The target is a HEPN domain-containing protein from Methanobacteriaceae.

Target sequence: MSEIDEYMDKANDKLISAKALYDIGQFATSVSACYYCMFNTAKALLIIKGFKPKTHKGVISLFGQEYVLNDSFDRRISKYLSSTQSLRESADYEAVDNINENIAYDSIVNAELFMKEAKKFL

Starting nanobody, numbered sequentially rather than by an antibody scheme: QVQLQESGGGLVQAGGSLRLSCAASGSSLSLYSVGWYRQAPGKEREFVAAINFLDKTNYADSVKGRFTISRDNAKNTVYLQMNSLKPEDTAVYYCAVRRGSNSSNYYWGQGTQVTVSS

Computed backbone of the complex, before any changes:
């Protein structure tokens, strides 16, 4: 099993987890899992081009550079990775979790669309 | 984008049964929550049943025990089995895909008429 396949397996595992967490009402944790689904997907795509960044910001920056600026990966879908990271970080800084069912639902749909778009490159 | 086509409506006697189908093209229904809604003349559209991406189902109280929503992913189709039909069930039935949480992100079919005679 290639390293690319391993990251895609991790991404799929995170998507499964996000859906399960959503089902039991753990919406903030569901959104975090959606982020890691897209993060591992982006890492798989970067490995195709020979990059192995070690930080969240490195992954997002290189993904933008290698897949988005050249119009390969859909620009609207590409923003789901960064917006979900921002949403996860914002929830971590607040005393009251403002992640609700609607936000978690949208995050799951976005993660699925991100994976679907990524598969065009695999 | 997802395009939806309902079928299976018609005229039925009270106590009878109908099965509605919602066939989709363009995208997989398994990605989304899919629901059935209905609208009787002069009334607001109301929720009937939904099935989510985990196959978890939810029903309006007025139809629980009588209606069953299901999904066939191979046919990209959602069904509504309606049993023990009542005149109050008379409405246009719409299939809808919740593409996002905002109401503007719902995709609707054209609707199918269900008429239940007493």
């Amino acid at each position: 099993m290639s390293e690319i396949d391993e990251y895609m397996d991790k991404a799929n595992d995170k998507l499964i987890s996000a859906k399960a967490l959503y089902d039991i009402g753990q919406f903030a944790t569901s959104v975090s899992a959606c982020y890691y689904c897209m993060f591992n997907t982006a890492k798989a795509l970067l490995i195709i081009k020979g990059f192995k960044p070690k930080t969240h910001k490195g992954v997002i920056s290189l993904f933008g550079q290698e897949y988005v600026l050249n119009d390969s990966f859909d620009r609207r879908i590409s923003k789901y990775l960064s917006s979900t990271q921002s949403l996860r970080e914002s929830a971590d800084y607040e005393a009251v979790d403002n992640i609700n069912e609607n936000i978690a639902y949208d995050s799951i749909v976005n993660a699925e669309l991100f994976m679907k778009e990524a598969k065009k490159f695999l | 984008q997802v395009q939806l086509q309902e079928s299976g409506g018609g005229l039925v006697q009270a106590g009878g049964s109908l099965r509605l189908s919602c066939a989709a093209s363009g995208s997989s229904l398994s990605l989304y929550s899919v629901g059935w809604y209905r609208q009787a003349p002069g009334k607001e559209r109301e929720f009937v049943a939904a099935i989510n991406f985990l196959d978890k189902t939810n029903y309006a109280d007025s139809v629980k025990g009588r209606f069953t929503i299901s999904r066939d992913n191979a046919k990209n189709t959602v069904y509504l089995q309606m049993n023990s039909l009542k005149p109050e069930d008379t409405a246009v039935y719409y299939c809808a895909v919740r593409r996002g949480s905002n109401s503007s992100n719902y995709y609707w079919g054209q609707g199918t008429q269900v008429t239940v005679s007493s």

All structures and binding outcomes here are computed predictions, and none has been measured.

The first variant is Arg99→Leu in the binder's CDR3, where the arginine only grazes target Tyr105 and Val109. The mutation is predicted to improve binding and enters the parent sequence. Leucine makes no lasting contact with the target, so the contacts don't explain the gain.

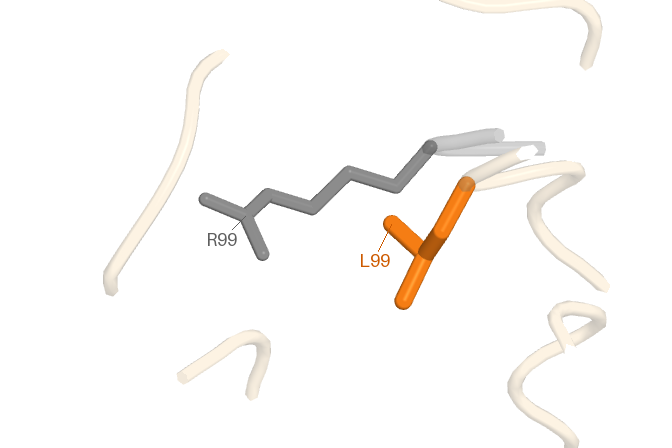
Arg99→Leu, with the old side chain gray and the new one orange; target residues, blue in other close-ups, are too distant to draw. Each close-up shows one of several predicted models, with close polar atoms joined by dashes; some don't hold up in repeat predictions, and the text doesn't count them.

Ser101→Pro replaces a CDR3 serine that rests against target Asn102 and hydrogen-bonds to target Asp106 through both backbone and side chain. Computed binding goes down sharply, and no reliable pose emerges. Proline has neither a hydroxyl nor a backbone NH, and probably also constrains the loop.

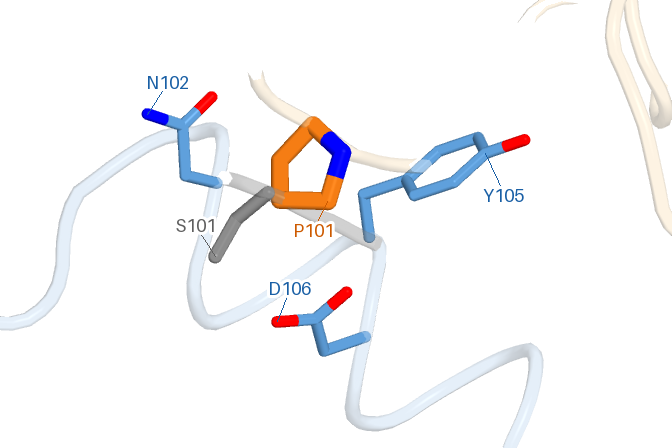
Ser101→Pro beside target Asn102, Tyr105 and Asp106.

Leu54→Gln + Gly100→Tyr changes a CDR2 leucine lying against target Lys19 and Asp23, and a CDR3 glycine that brushes target Asp106. The pair is predicted to be severely damaging. The binder cannot be placed with confidence; tyrosine may crowd the loop, but the two effects cannot be separated.

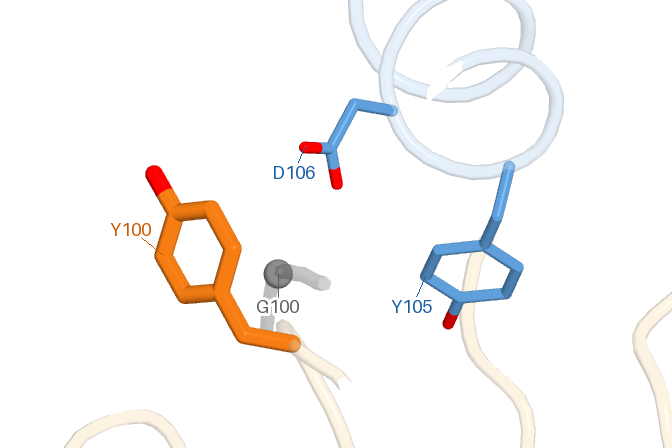
Gly100→Tyr, overlaid on the parent pose, with target Tyr105 and Asp106.

Leu31→Pro + Gly100→Leu alters the same glycine along with a CDR1 leucine that contacts target Glu112. This variant is predicted to impair binding. The pose shifts, neither new residue keeps hold of the target, and binder Ser101 comes away from target Asn102. Either mutation could be reshaping its loop.

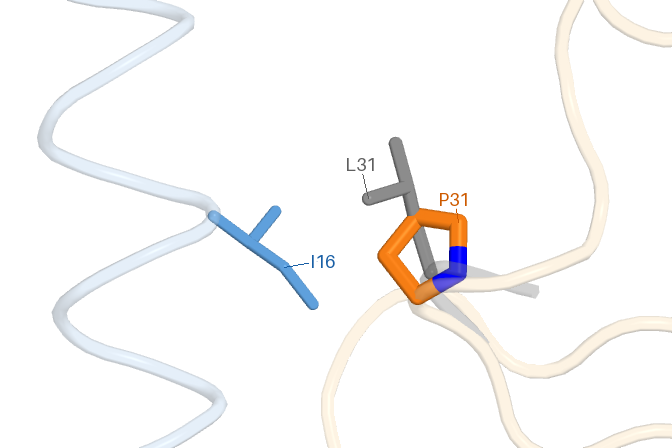
Leu31→Pro near target Ile16, with the old binder overlaid on the new pose.

In CDR1, Tyr32→Trp enlarges a ring that sits against target Val109. Computed binding falls steeply. There is no dependable pose to inspect, though the indole may be too bulky for the space tyrosine occupies.

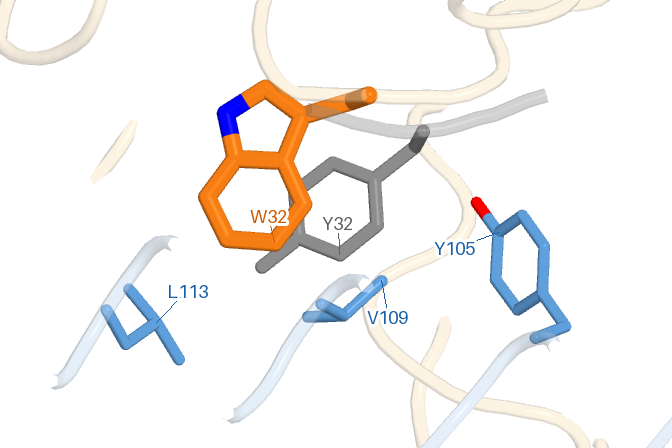
Tyr32→Trp with target Tyr105, Val109 and Leu113.

Next door, Ser33→Gly trims a residue that lies against target Tyr105 and makes a backbone hydrogen bond to it. The mutation is predicted to be damaging, and the pose becomes uncertain. Glycine retains the backbone groups, so lost packing or added flexibility is the likelier cause.

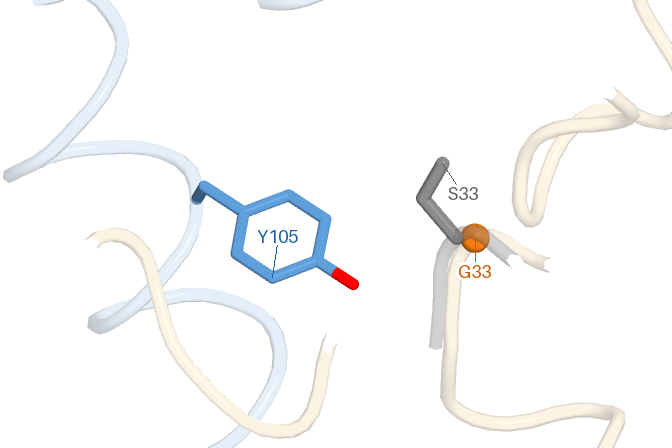
Ser33→Gly beside target Tyr105.

Ser28→Trp puts a large aromatic at a CDR1 position with no persistent target contact. Computed binding goes down. The variant has no well-defined placement, and the serine's contacts offer no explanation.

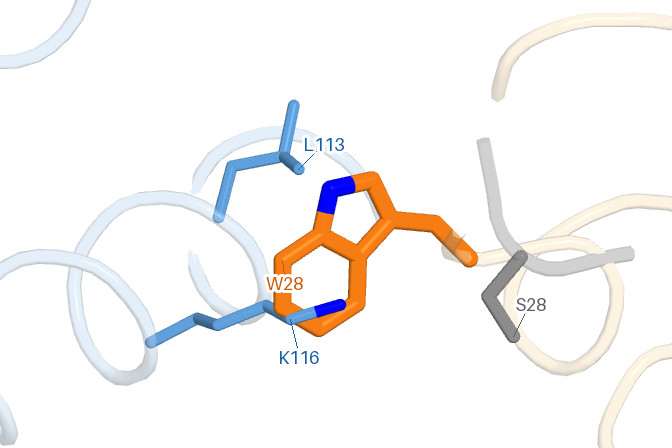
Ser28→Trp, overlaid on the parent pose, with target Leu113 and Lys116.

Ser101→Gly returns to the CDR3 serine that engages target Asn102 and Asp106. The change is predicted to be advantageous, and Gly101 joins Leu99 in the parent sequence. Its backbone now hydrogen-bonds to target Asn110, while binder Ser104 takes over Asp106 with backbone and side-chain hydrogen bonds. Glycine's freedom probably lets the loop settle differently, which would also fit the result with rigid proline.

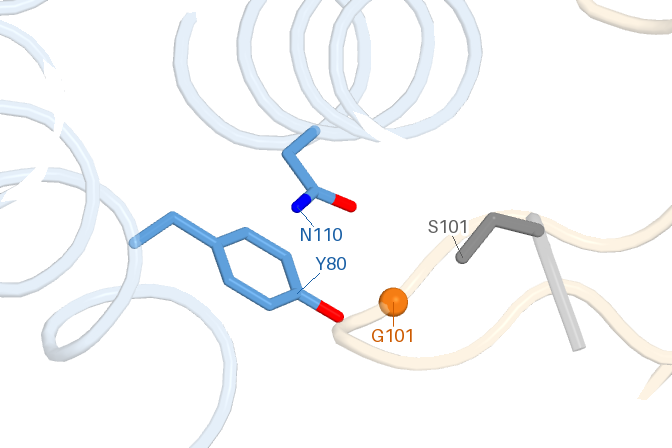
Ser101→Gly with target Tyr80 and Asn110, the old binder overlaid on the new pose.

Ser28→Ile + Gly101→Arg changes the noncontacting CDR1 serine and the glycine now bonded to target Asn110. Together they are predicted to impair binding greatly, leaving no trustworthy pose. Arginine may be incompatible with the turn glycine allows, although Ile28 could contribute.

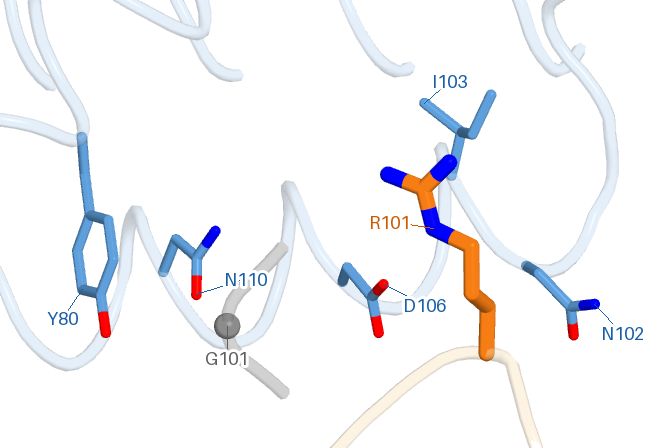
Gly101→Arg, overlaid on the parent pose, with target Tyr80, Asn102, Ile103, Asp106 and Asn110.

Phe53→Ile replaces the CDR2 ring nestled among target Lys19, Tyr22, Tyr105 and Ile108. Computed binding drops a long way, and the binder's position is unresolved. Isoleucine is still hydrophobic, but presumably lacks the reach and flat face needed to span these helical side chains.

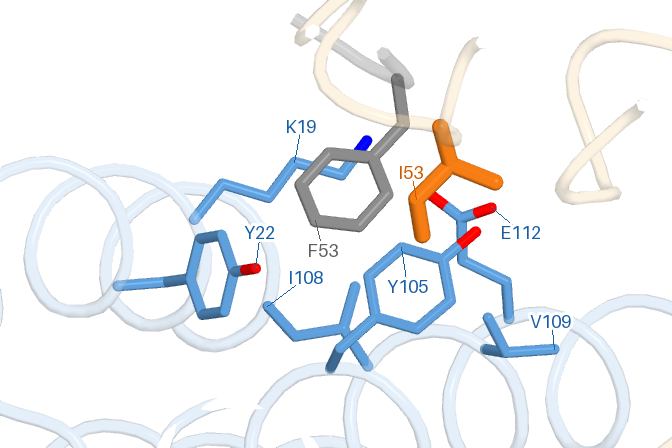
Phe53→Ile among target Lys19, Tyr22, Tyr105, Ile108, Val109 and Glu112.

Ser104→Tyr swaps out the CDR3 serine that hydrogen-bonds to target Asp106. This is predicted to be damaging. Tyrosine leans on target Asn102 instead, apparently a poor exchange for a short polar residue that suits the carboxylate.

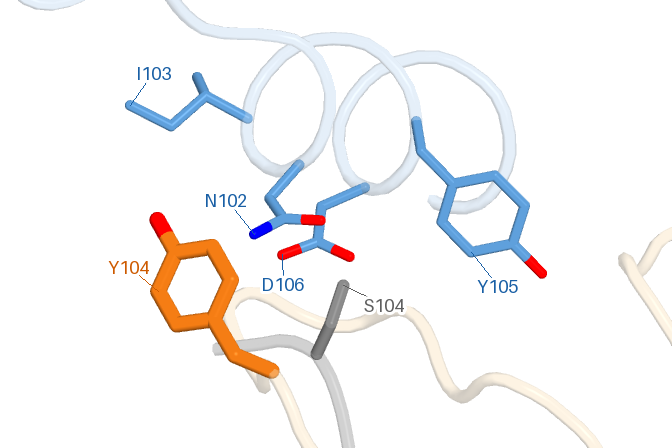
Ser104→Tyr with target Asn102, Ile103, Tyr105 and Asp106.

Gly100→Ala adds a methyl group where CDR3 skims target Asp106, Val109 and Asn110. Computed binding goes down. Alanine contacts Val109 and binder Leu31 reaches target Leu113, but the hydrogen bonds from binder Gly101 to Asn110 and binder Ser104 to Asp106 disappear. Even a small side chain seems to disturb the loop more than the added packing repays.

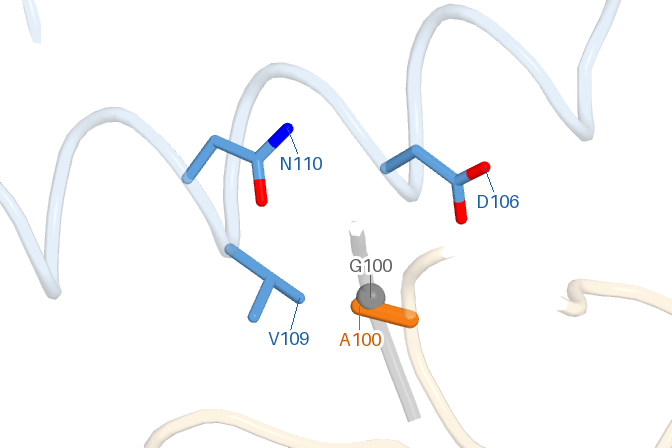
Gly100→Ala with target Asp106, Val109 and Asn110.

Also in CDR3, Leu99→Ile + Gly101→Leu changes a leucine in glancing contact with target Tyr105 and Asp106, and the glycine bonded to target Asn110. The combination is predicted to be very damaging. No convincing pose is found; losing glycine's flexibility is a plausible cause, but isoleucine's branching near the backbone could matter too.

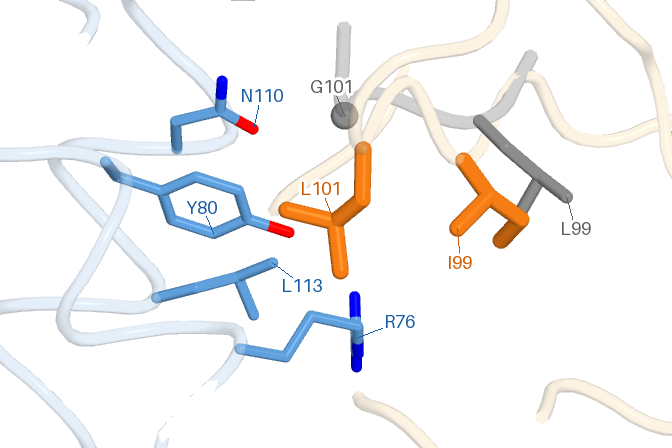
Leu99→Ile + Gly101→Leu, overlaid on the parent pose, with target Arg76, Tyr80, Asn110 and Leu113.

Gly100→Glu introduces a charge at the glycine lying lightly against target Asp106, Val109 and Asn110. It is predicted to impair binding severely, and the complex has no reliable geometry. Every variant with a side chain here has lost ground, suggesting limited room or a need for glycine's backbone angles. Repulsion from Asp106 may add to the cost.

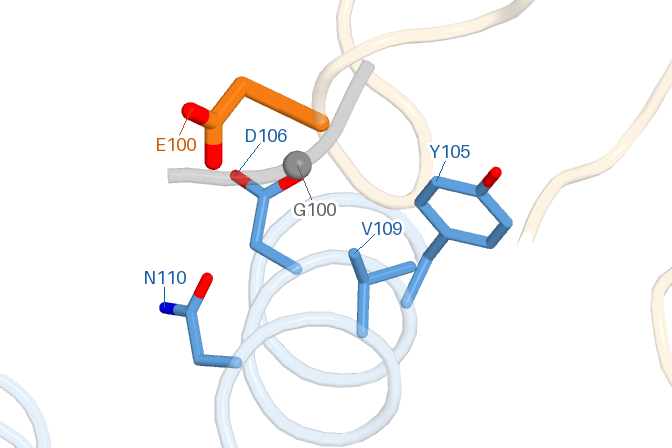
Gly100→Glu, overlaid on the parent pose, with target Tyr105, Asp106, Val109 and Asn110.

Leu31→Ile + Leu54→Ser changes the CDR1 leucine on target Glu112 and the CDR2 leucine on target Lys19 and Asp23. Computed binding goes up substantially, and both mutations enter the parent sequence. Ile31 keeps Glu112 and adds target Leu113. Ser54 hydrogen-bonds to Asp23, as binder Asn52 now does, while binder Lys56 bonds to that aspartate's backbone. In CDR3, Gly101 moves its backbone hydrogen bond from target Asn110 to target Asp106, which binder Ser104 releases. A small hydroxyl probably suits Asp23 better than leucine does, but neither mutation is tested alone, so the credit belongs to the pair.

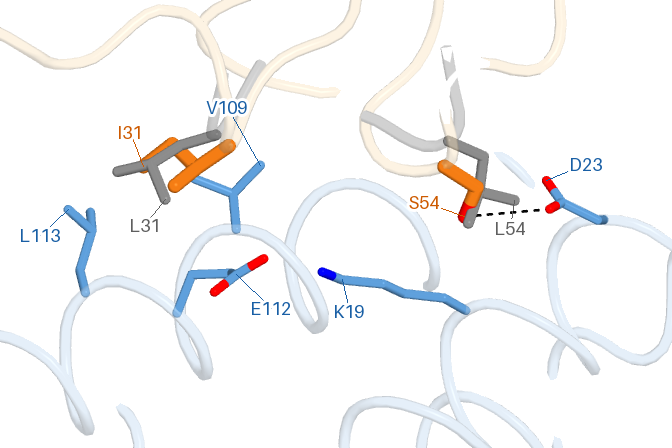
Leu31→Ile + Leu54→Ser with target Lys19, Asp23, Val109, Glu112 and Leu113.

Asn52→Asp turns the CDR2 amide that hydrogen-bonds to target Asp23 into a carboxylate of similar size. The mutation is predicted to be highly damaging. Asp52 places a negative charge close to Asp23, so repulsion likely replaces a favorable interaction.

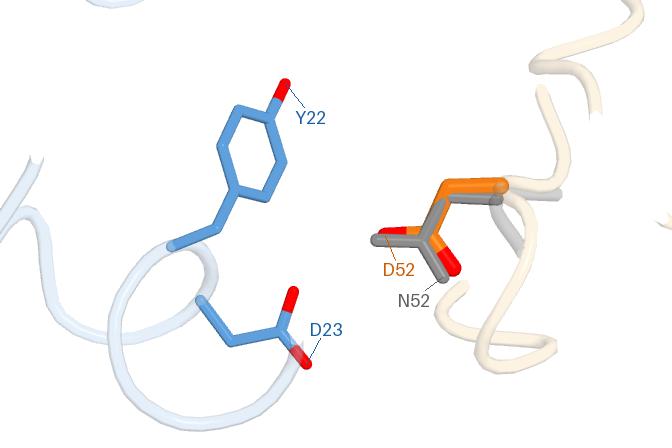
Asn52→Asp beside target Tyr22 and Asp23.

The best design overall carries Leu31→Ile + Leu54→Ser + Arg99→Leu + Ser101→Gly. It is predicted to bind far better than the starting nanobody, with a confidently modelled interface.

Final sequence: QVQLQESGGGLVQAGGSLRLSCAASGSSLSIYSVGWYRQAPGKEREFVAAINFSDKTNYADSVKGRFTISRDNAKNTVYLQMNSLKPEDTAVYYCAVRLGGNSSNYYWGQGTQVTVSS

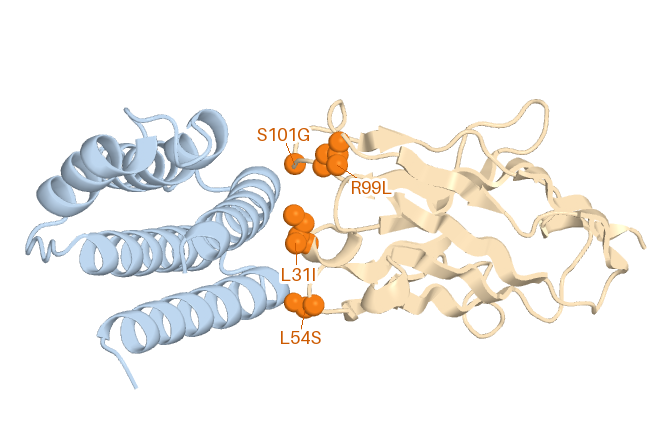
The final complex, with the target pale blue, the binder pale orange and side chains that differ from the start as orange spheres.

Against this helical surface, the predictions favor a packed center flanked by polar contacts. Binder Phe53 supplies an aromatic ring among target Lys19, Tyr22, Tyr105 and Ile108. In CDR1, small Ser33 holds target Tyr105, Tyr32 covers target Val109, and aliphatic Ile31 meets target Glu112 and Leu113. Binder Arg98, never varied, forms a salt bridge with target Glu101 and hydrogen bonds to target Asn102 and Tyr105.

Around target Asp23, the predictions favor hydrogen-bond donors, supplied by binder Asn52, Ser54 and Lys56. Near target Asp106, they favor glycine at binder positions 100 and 101, and leucine over arginine at 99. They argue against acidic side chains beside either target aspartate, against bulk or rigidity in that glycine pair, and against large aromatics at binder positions 28 and 104. They also disfavor enlarging the binder's Tyr32, stripping Ser33 of its side chain or giving up the ring of Phe53.